# Mutational analysis of a nanobody against an HPt domain-containing protein

The target was an HPt domain-containing protein from Bacteroidota.

Target sequence: MDDKNNLIDLTYLNEISDGSNELIHDLIHLFFVQIPEYQAALNDLHDKKDWFNLGRMAHKAKAAILMVGMQELAQELKKLEENAKEEKNIHEYKEIIVKFVRDSNAAIKELQEIKNKL

Starting nanobody, numbered sequentially along the chain: QVQLQESGGGLVQAGGSLRLSCAASGSIDSILFTGWYRQAPGKEREFVAAIIALGGLSYRDSVKGRFTISRDNAKNTVYLQMNSLKPEDTAVYYCAALALSGDTLRLYWGQGTQVTVSS

Predicted structure:
Amino acid sequence: MDDKNNLIDLTYLNEISDGSNELIHDLIHLFFVQIPEYQAALNDLHDKKDWFNLGRMAHKAKAAILMVGMQELAQELKKLEENAKEEKNIHEYKEIIVKFVRDSNAAIKELQEIKNKL
Amino acid sequence: QVQLQESGGGLVQAGGSLRLSCAASGSIDSILFTGWYRQAPGKEREFVAAIIALGGLSYRDSVKGRFTISRDNAKNTVYLQMNSLKPEDTAVYYCAALALSGDTLRLYWGQGTQVTVSS
Repeated sequence: MDDKNNLIDLTYLNEISDGSNELIHDLIHLFFVQIPEYQAALNDLHDKKDWFNLGRMAHKAKAAILMVGMQELAQELKKLEENAKEEKNIHEYKEIIVKFVRDSNAAIKELQEIKNKL
Repeated sequence: QVQLQESGGGLVQAGGSLRLSCAASGSIDSILFTGWYRQAPGKEREFVAAIIALGGLSYRDSVKGRFTISRDNAKNTVYLQMNSLKPEDTAVYYCAALALSGDTLRLYWGQGTQVTVSS
């Protein structure tokens, strides 16, 4: 299960699934369900200037991104999480959210290809 | 750190029911996943059921329709309701939680609770 995808690293998914095809399929499906919800919530919280909850949502999005091995995007979400809790560097938040939306959409496409080959 | 404490195991006749509990404490806001695994003597540990942040559910095919996982947020406790139990469900049942530890994910385990289903 080692396809050459630019964004996805399956190390964590394989570790927690522990050989269960049912679990790995469900975790990938959950990623498909959760990512659009995180995208919508991050944009909405940013539009409302709800920085405290924006940081909390960035924390949850970071965890999902880490599960699929997207380390660089996870570091951007960590920056958003930490800065939003202190209301620092607010002008940078939108750029991080835009990058999250773009890269997580690409990740969904890669995960669909991986799932189809399982 | 996350700490997990299971309870509710025991001896039951085939066809009976048990409810397992997994109480979580510590850094519980960082938990993404709480699940049940089981291990019978001489077998590898296997996944049973999980509840994931935002409410997603997953079940091993062999327990679908018989087992139900649920969560009580006020008690930070996850339950596994096990109905129509069969002798092949006999195992030590472990609660596990996937949570952030710094910048990495870590899977935390309880000590296990014995479930024995007699014929």

All structures and effects described here were computed, and none was confirmed by experiment.

## S30N

The S30N mutation was predicted to be inconsequential, and the starting nanobody remained the parent. Serine and asparagine at this CDR1 position both only grazed target H59. The pose shifted and some contacts were traded elsewhere, but exchanging one small polar side chain for another added nothing locally.

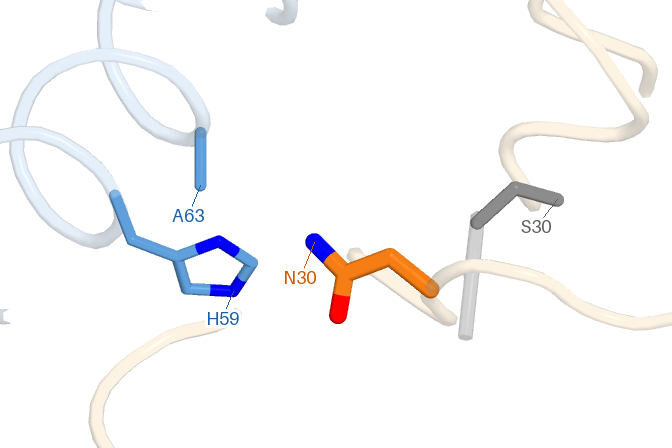
S30N near target H59 and A63, with the parent overlaid on the new pose (old side chain gray, new orange, target residues blue). Each close-up shows one of several predicted models, with close polar atoms joined by dashes; the description keeps to bonds found in a majority of the models.

## L32Y/F33Y/T104L

The model suggested that L32Y/F33Y/T104L lowered affinity, and the mutant was discarded. In the parent, CDR1 residue L32 lay against target A63 and its neighbour F33 against target L23 and L27, while T104 in CDR3 brushed target Y12. The mutant could not be placed reliably. Two larger, more polar side chains may have suited these nonpolar patches poorly, but no single mutation could be blamed.

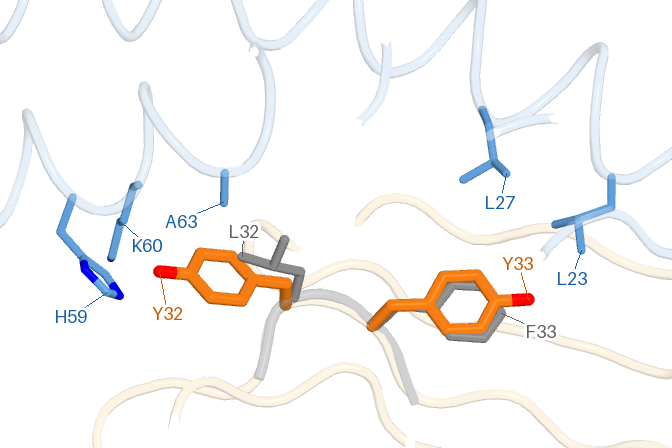
L32Y/F33Y laid onto the parent's pose, with target L23, L27, H59, K60 and A63.

## L98I

L98I appeared inconsequential for predicted binding and was not retained. This CDR3 leucine contacted target I16 and M67, whereas isoleucine, in a shifted pose, contacted target Y12 and I16. One hydrophobic contact seemed to have replaced another of similar value.

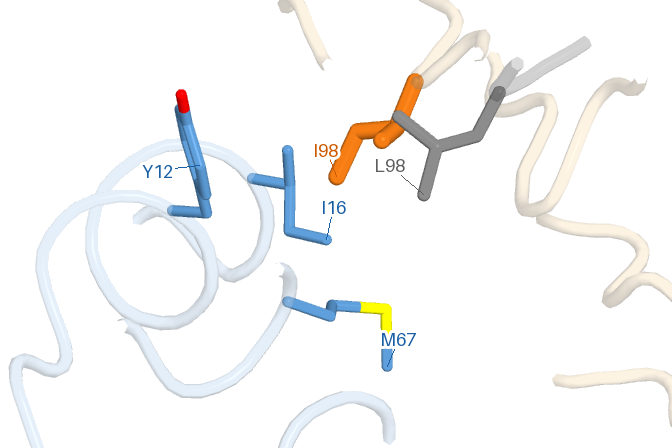
L98I with target Y12, I16 and M67.

## D103W

In mutant D103W, modelled binding was preserved, and the parent stood. The CDR3 aspartate had formed a salt bridge with target K78. Tryptophan gave up the charge pair but rested against target Q75 and K78, so either the new packing compensated or the bridge had contributed little.

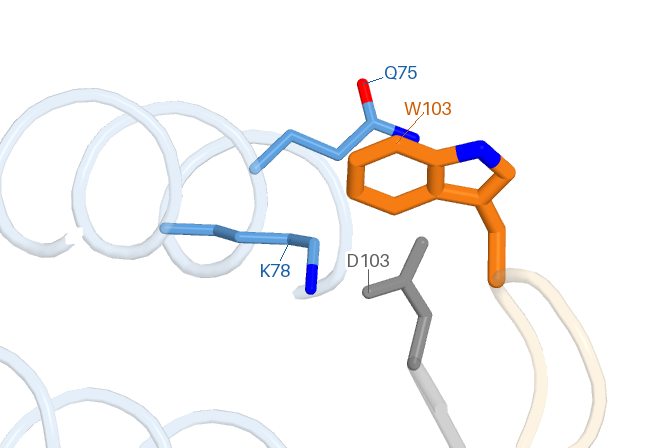
D103W with target Q75 and K78.

## Y59N

The computed verdict on Y59N was neutral, and it was set aside. The CDR2 tyrosine lay just within reach of target E22 and D26, and asparagine made no lasting contact. Although the pose moved, the aromatic ring appeared dispensable.

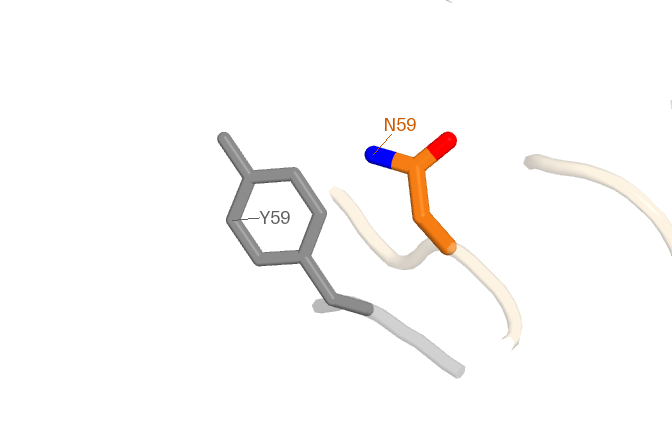
Y59N, with no target residue close enough to be drawn.

## Y59K

The model suggested that Y59K left affinity where it was, so tyrosine was kept. Lysine could in principle have paired with the acidic target residues E22 and D26, but it engaged neither consistently. Both substitutions pointed to a peripheral role for binder position 59.

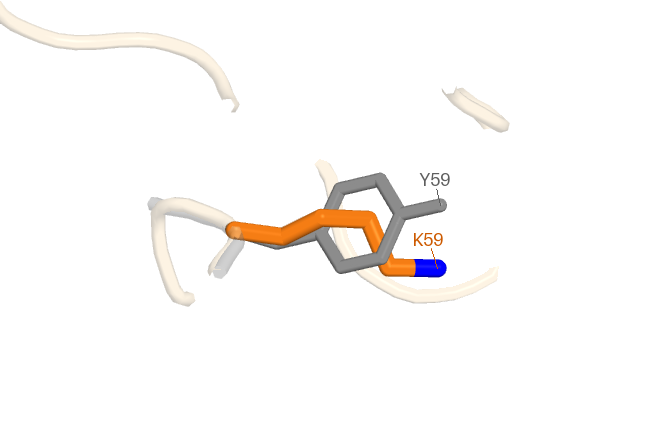
Y59K, with the parent overlaid on the new pose and no target residue near enough to show.

## I28L/I52L

I28L/I52L appeared strongly beneficial to predicted binding, and this mutant became the parent. In CDR2, I52 had contacted only target L30, whereas leucine spanned L30, V33 and Q34 along the target helix. Leucine branches farther from the backbone, which may have let it cover more of this surface. Binder residue 28, in CDR1, made no stable contact in either form, so I52L was the likelier cause, although it was not tested alone.

Elsewhere, framework Y37 gained a hydrogen bond to target D26, and framework R45 lost its salt bridge with target D18.

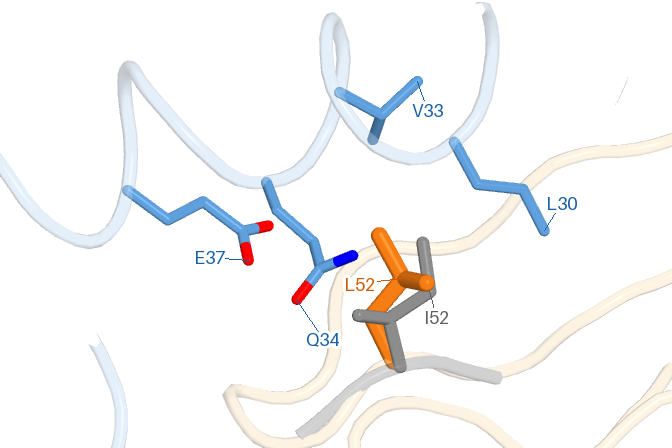
I52L with target L30, V33, Q34 and E37, the parent overlaid on the new pose.

## L54V/T104V

In mutant L54V/T104V, predicted binding was diminished, and neither mutation was kept. In the new parent, CDR2 residue L54 reached target E37, Y38 and M57. The shorter valine met target L30 and Q34 instead, while V104 in CDR3 lost threonine's faint contact with target Y12. The pose shifted and binder Y37 released target D26. Lost reach at position 54 was a plausible cause, though not an isolated one.

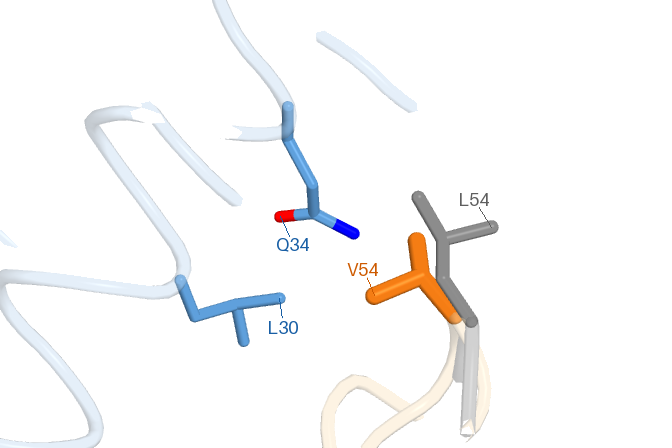
L54V with target L30 and Q34, the parent overlaid on the new pose.

## L52N/L54Y/L105Q

The prediction for L52N/L54Y/L105Q was unfavourable, and the parent was retained. Polar N52 only skimmed target D26 and L30, giving up leucine's broad packing. Binder Y54 hydrogen-bonded to target E37 but no longer met Y38 or M57. In CDR3, Q105 bonded to the backbone of target A63, where leucine had packed against target M67 and made a backbone bond to target Y12. In the altered pose, the new hydrogen bonds apparently did not repay the lost hydrophobic contact.

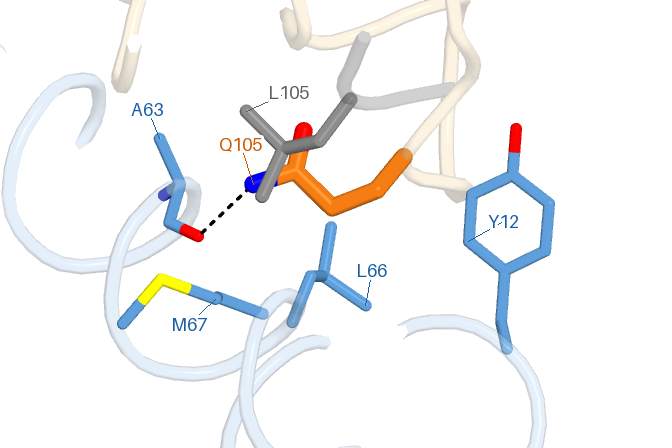
L105Q with target Y12, A63, L66 and M67.

## L54M

The model suggested that L54M left affinity far lower than before, and it was rejected. Methionine contacted the same target residues as leucine, namely E37, Y38 and M57, so the local contacts did not explain the size of the loss. Elsewhere, binder L32 parted from target A63, and binder Y37 lost its bond to target D26. The flexible, unbranched chain may have seated CDR2 less precisely.

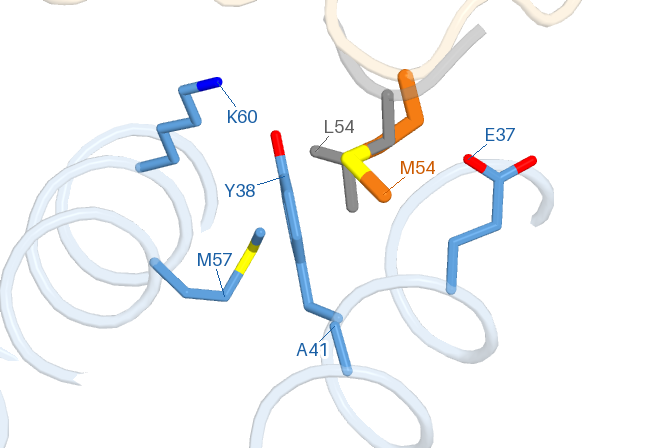
L54M with target E37, Y38, A41, M57 and K60.

## S30T/F33Y/L54I

S30T/F33Y/L54I appeared severely detrimental to modelled binding and was dropped. The CDR1 contacts changed little, with T30 still grazing target H59 and Y33 lying on target L27 and L30 as phenylalanine had. Binder I54, however, contacted target Q34 and E37 without reaching Y38 or M57, and the bond from binder Y37 to target D26 was again absent. This fitted a need for leucine's shape at position 54, although the added hydroxyl at position 33 may also have been costly.

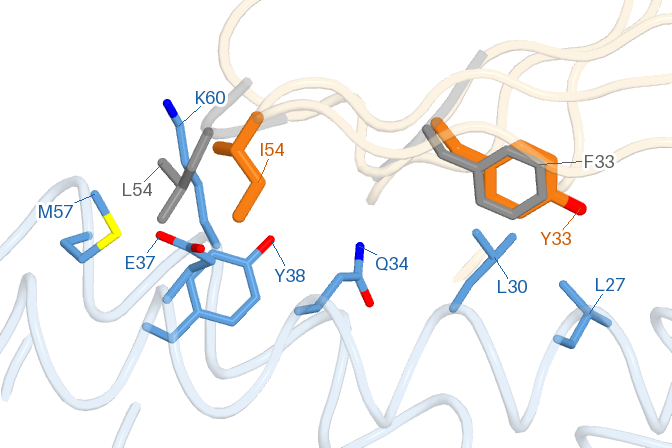
L54I and F33Y with target L27, L30, Q34, E37, Y38, M57 and K60.

## L98V

In mutant L98V, computed binding was weakened, so leucine stayed. Valine touched target I16 in place of M67, and two hydrogen bonds disappeared, from binder Y37 to target D26 and from the backbone of binder L105 to target Y12. Since isoleucine had been tolerated in the earlier parent, side-chain size may have mattered more here than branching.

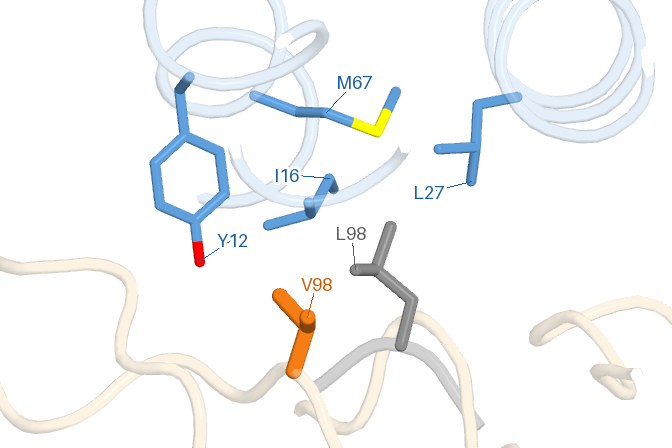
L98V with target Y12, I16, L27 and M67.

## S58T

S58T was judged neutral by the model and was not carried forward. The CDR2 serine had hydrogen-bonded to target H29, whereas threonine merely brushed target L30. A new bond from the backbone of binder A53 to target Q34 may have offset the loss.

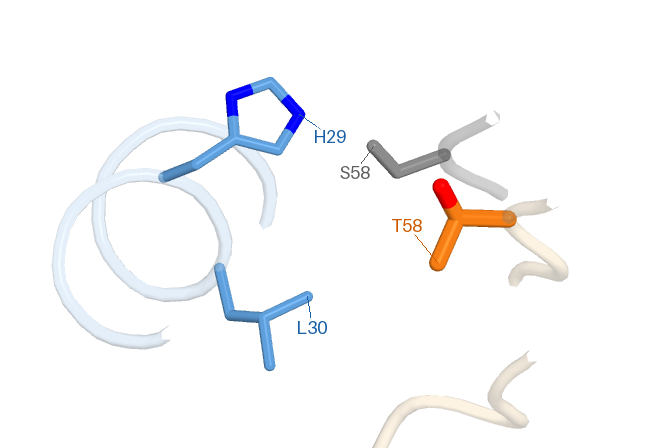
S58T with target H29 and L30.

## L32Q

The model suggested that L32Q raised affinity, and the mutation joined I28L/I52L in the parent. Glutamine retained leucine's packing against target A63 and A64 while adding hydrogen bonds to target Q34, Y38 and the backbone of K60. Its own backbone also bonded to target Q34, and nearby binder D29 gained a bond to target H59. The site thus seemed to suit a side chain with a nonpolar stem and an amide tip, able to satisfy polar groups that leucine could not.

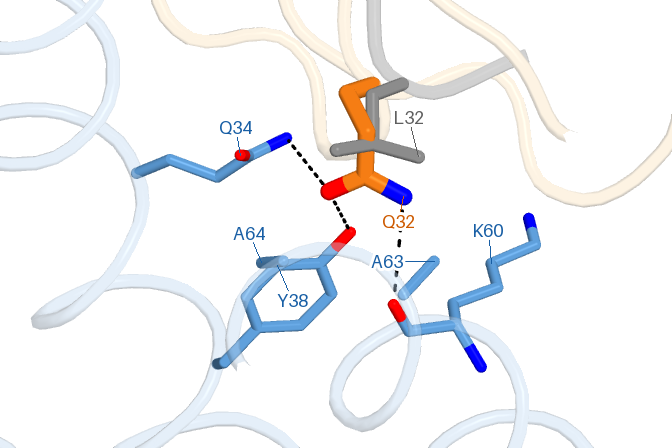
L32Q with target Q34, Y38, K60, A63 and A64.

## A99L

A99L appeared to make no real difference to predicted binding and was not adopted. Neither alanine nor leucine at this CDR3 position held a contact with the target, so the added hydrophobic bulk presumably went unused.

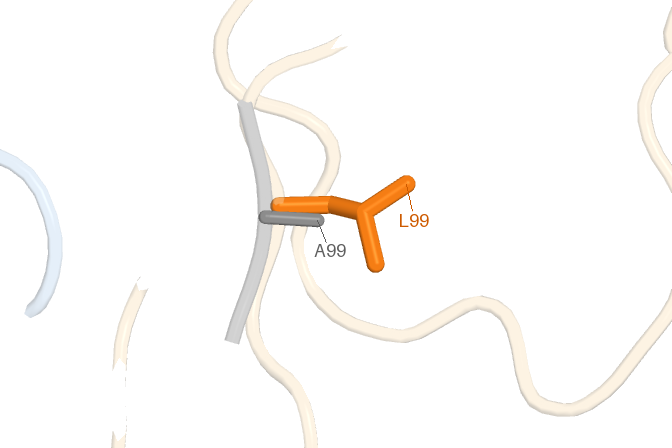
A99L, with no target residue within drawing distance.

## L54V/L100M/G102D

Mutant L54V/L100M/G102D showed reduced binding in the model, and the parent was unchanged. Binder V54 again failed to reach target E37, Y38 and M57. The pose shifted, separating binder A50 from target L30 and binder L52 from target Q34, and breaking the backbone bond from binder G56 to target E37. In CDR3, M100 kept target A63 and added L66, while D102 found no partner. The losses clustered in CDR2, implicating L54V without isolating it.

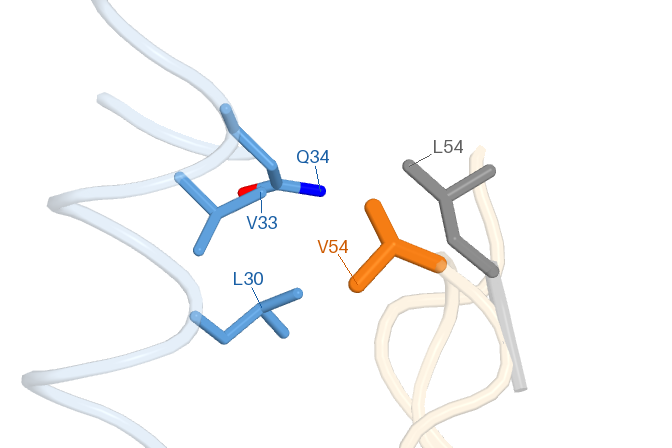
L54V with target L30, V33 and Q34, the parent overlaid on the new pose.

## S30G/Q32D/L98V

The computed verdict on S30G/Q32D/L98V was strongly detrimental, and the mutant was discarded. Binder G30 lost serine's hydrogen bond to target H59, and D32 kept none of glutamine's contacts. Aspartate is shorter and charged, and its side chain cannot donate hydrogen bonds, which probably made it a poor substitute. Binder V98 settled on target Y12 and I16 in a displaced pose. Binder D103 regained its salt bridge with target K78, but this did not rescue the combination.

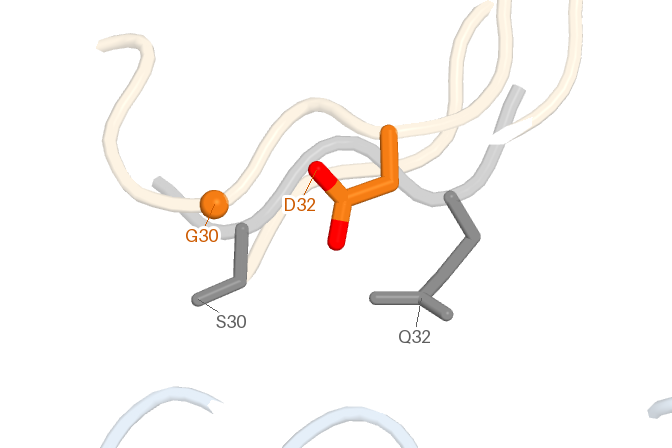
Q32D and S30G, with the parent overlaid on the new pose and no target residue close enough to be drawn.

## S30V/D103N/L105D

The model suggested that S30V/D103N/L105D left affinity higher than before, and all three mutations were kept. Binder V30 exchanged serine's hydrogen bond to target H59 for packing against target K60 and A63. In CDR3, residue 103 remained marginal, grazing target L66 instead of Y12. Binder D105 made only glancing contacts where leucine had rested on target A63 and M67, while binder L98 gained packing against target I16. Valine's nonpolar contact offered the simplest explanation, but it was not tested alone, and the contacts showed no clear benefit from D105 itself.

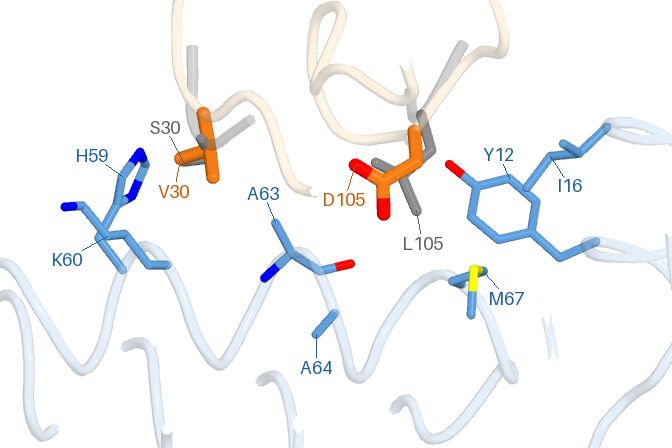
L105D and S30V with target Y12, I16, H59, K60, A63, A64 and M67.

## I28L/S30V/Q32 and the accumulated mutations

The best design overall carried I28L/S30V/L32Q/I52L/D103N/L105D. It was predicted to bind far better than the starting nanobody, and its interface was modelled with confidence.

Final sequence: QVQLQESGGGLVQAGGSLRLSCAASGSLDVIQFTGWYRQAPGKEREFVAAILALGGLSYRDSVKGRFTISRDNAKNTVYLQMNSLKPEDTAVYYCAALALSGNTDRLYWGQGTQVTVSS

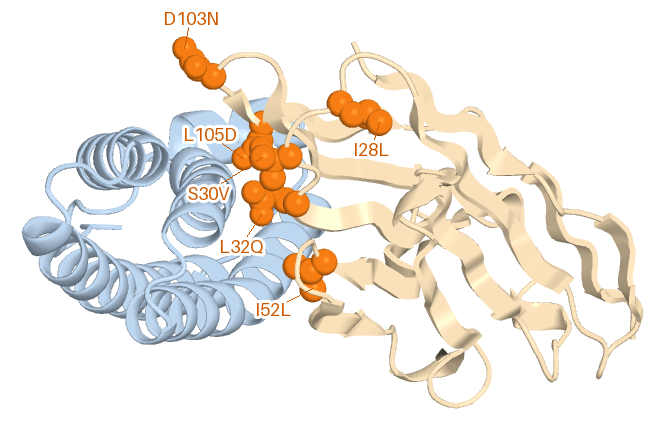
The final complex, with the target pale blue, the binder pale orange and side chains that differ from the start as orange spheres.

## What the predictions favoured

The predictions favoured a binder that fitted CDR1 and CDR2 closely against the target's helices. In CDR2, this meant leucine at position 52, across target L30, V33 and Q34, and leucine at position 54, against target E37, Y38 and M57. In CDR1, it meant glutamine at position 32, linking target Q34 and Y38 with the K60 backbone, the only gain traced to a single mutation. Binder F33 covered target L27 and L30, and a small hydrophobic residue at binder position 30 probably helped.

Support came from a leucine-sized side chain at binder position 98, near target I16, and from the hydrogen bond between framework Y37 and target D26. Every mutant that lost this bond had weaker predicted binding, although Y37 itself was never mutated.

The predictions argued against replacing binder L54, since every mutant that did so fared worse, even with methionine alone. They also disfavoured shortening binder L98 and, on the weaker evidence of combined mutations, aspartate or tyrosine at position 32, tyrosine at 33 and asparagine at 52. Changes of bulk or charge at peripheral binder positions 59, 99 and 103 offered no predicted advantage on their own.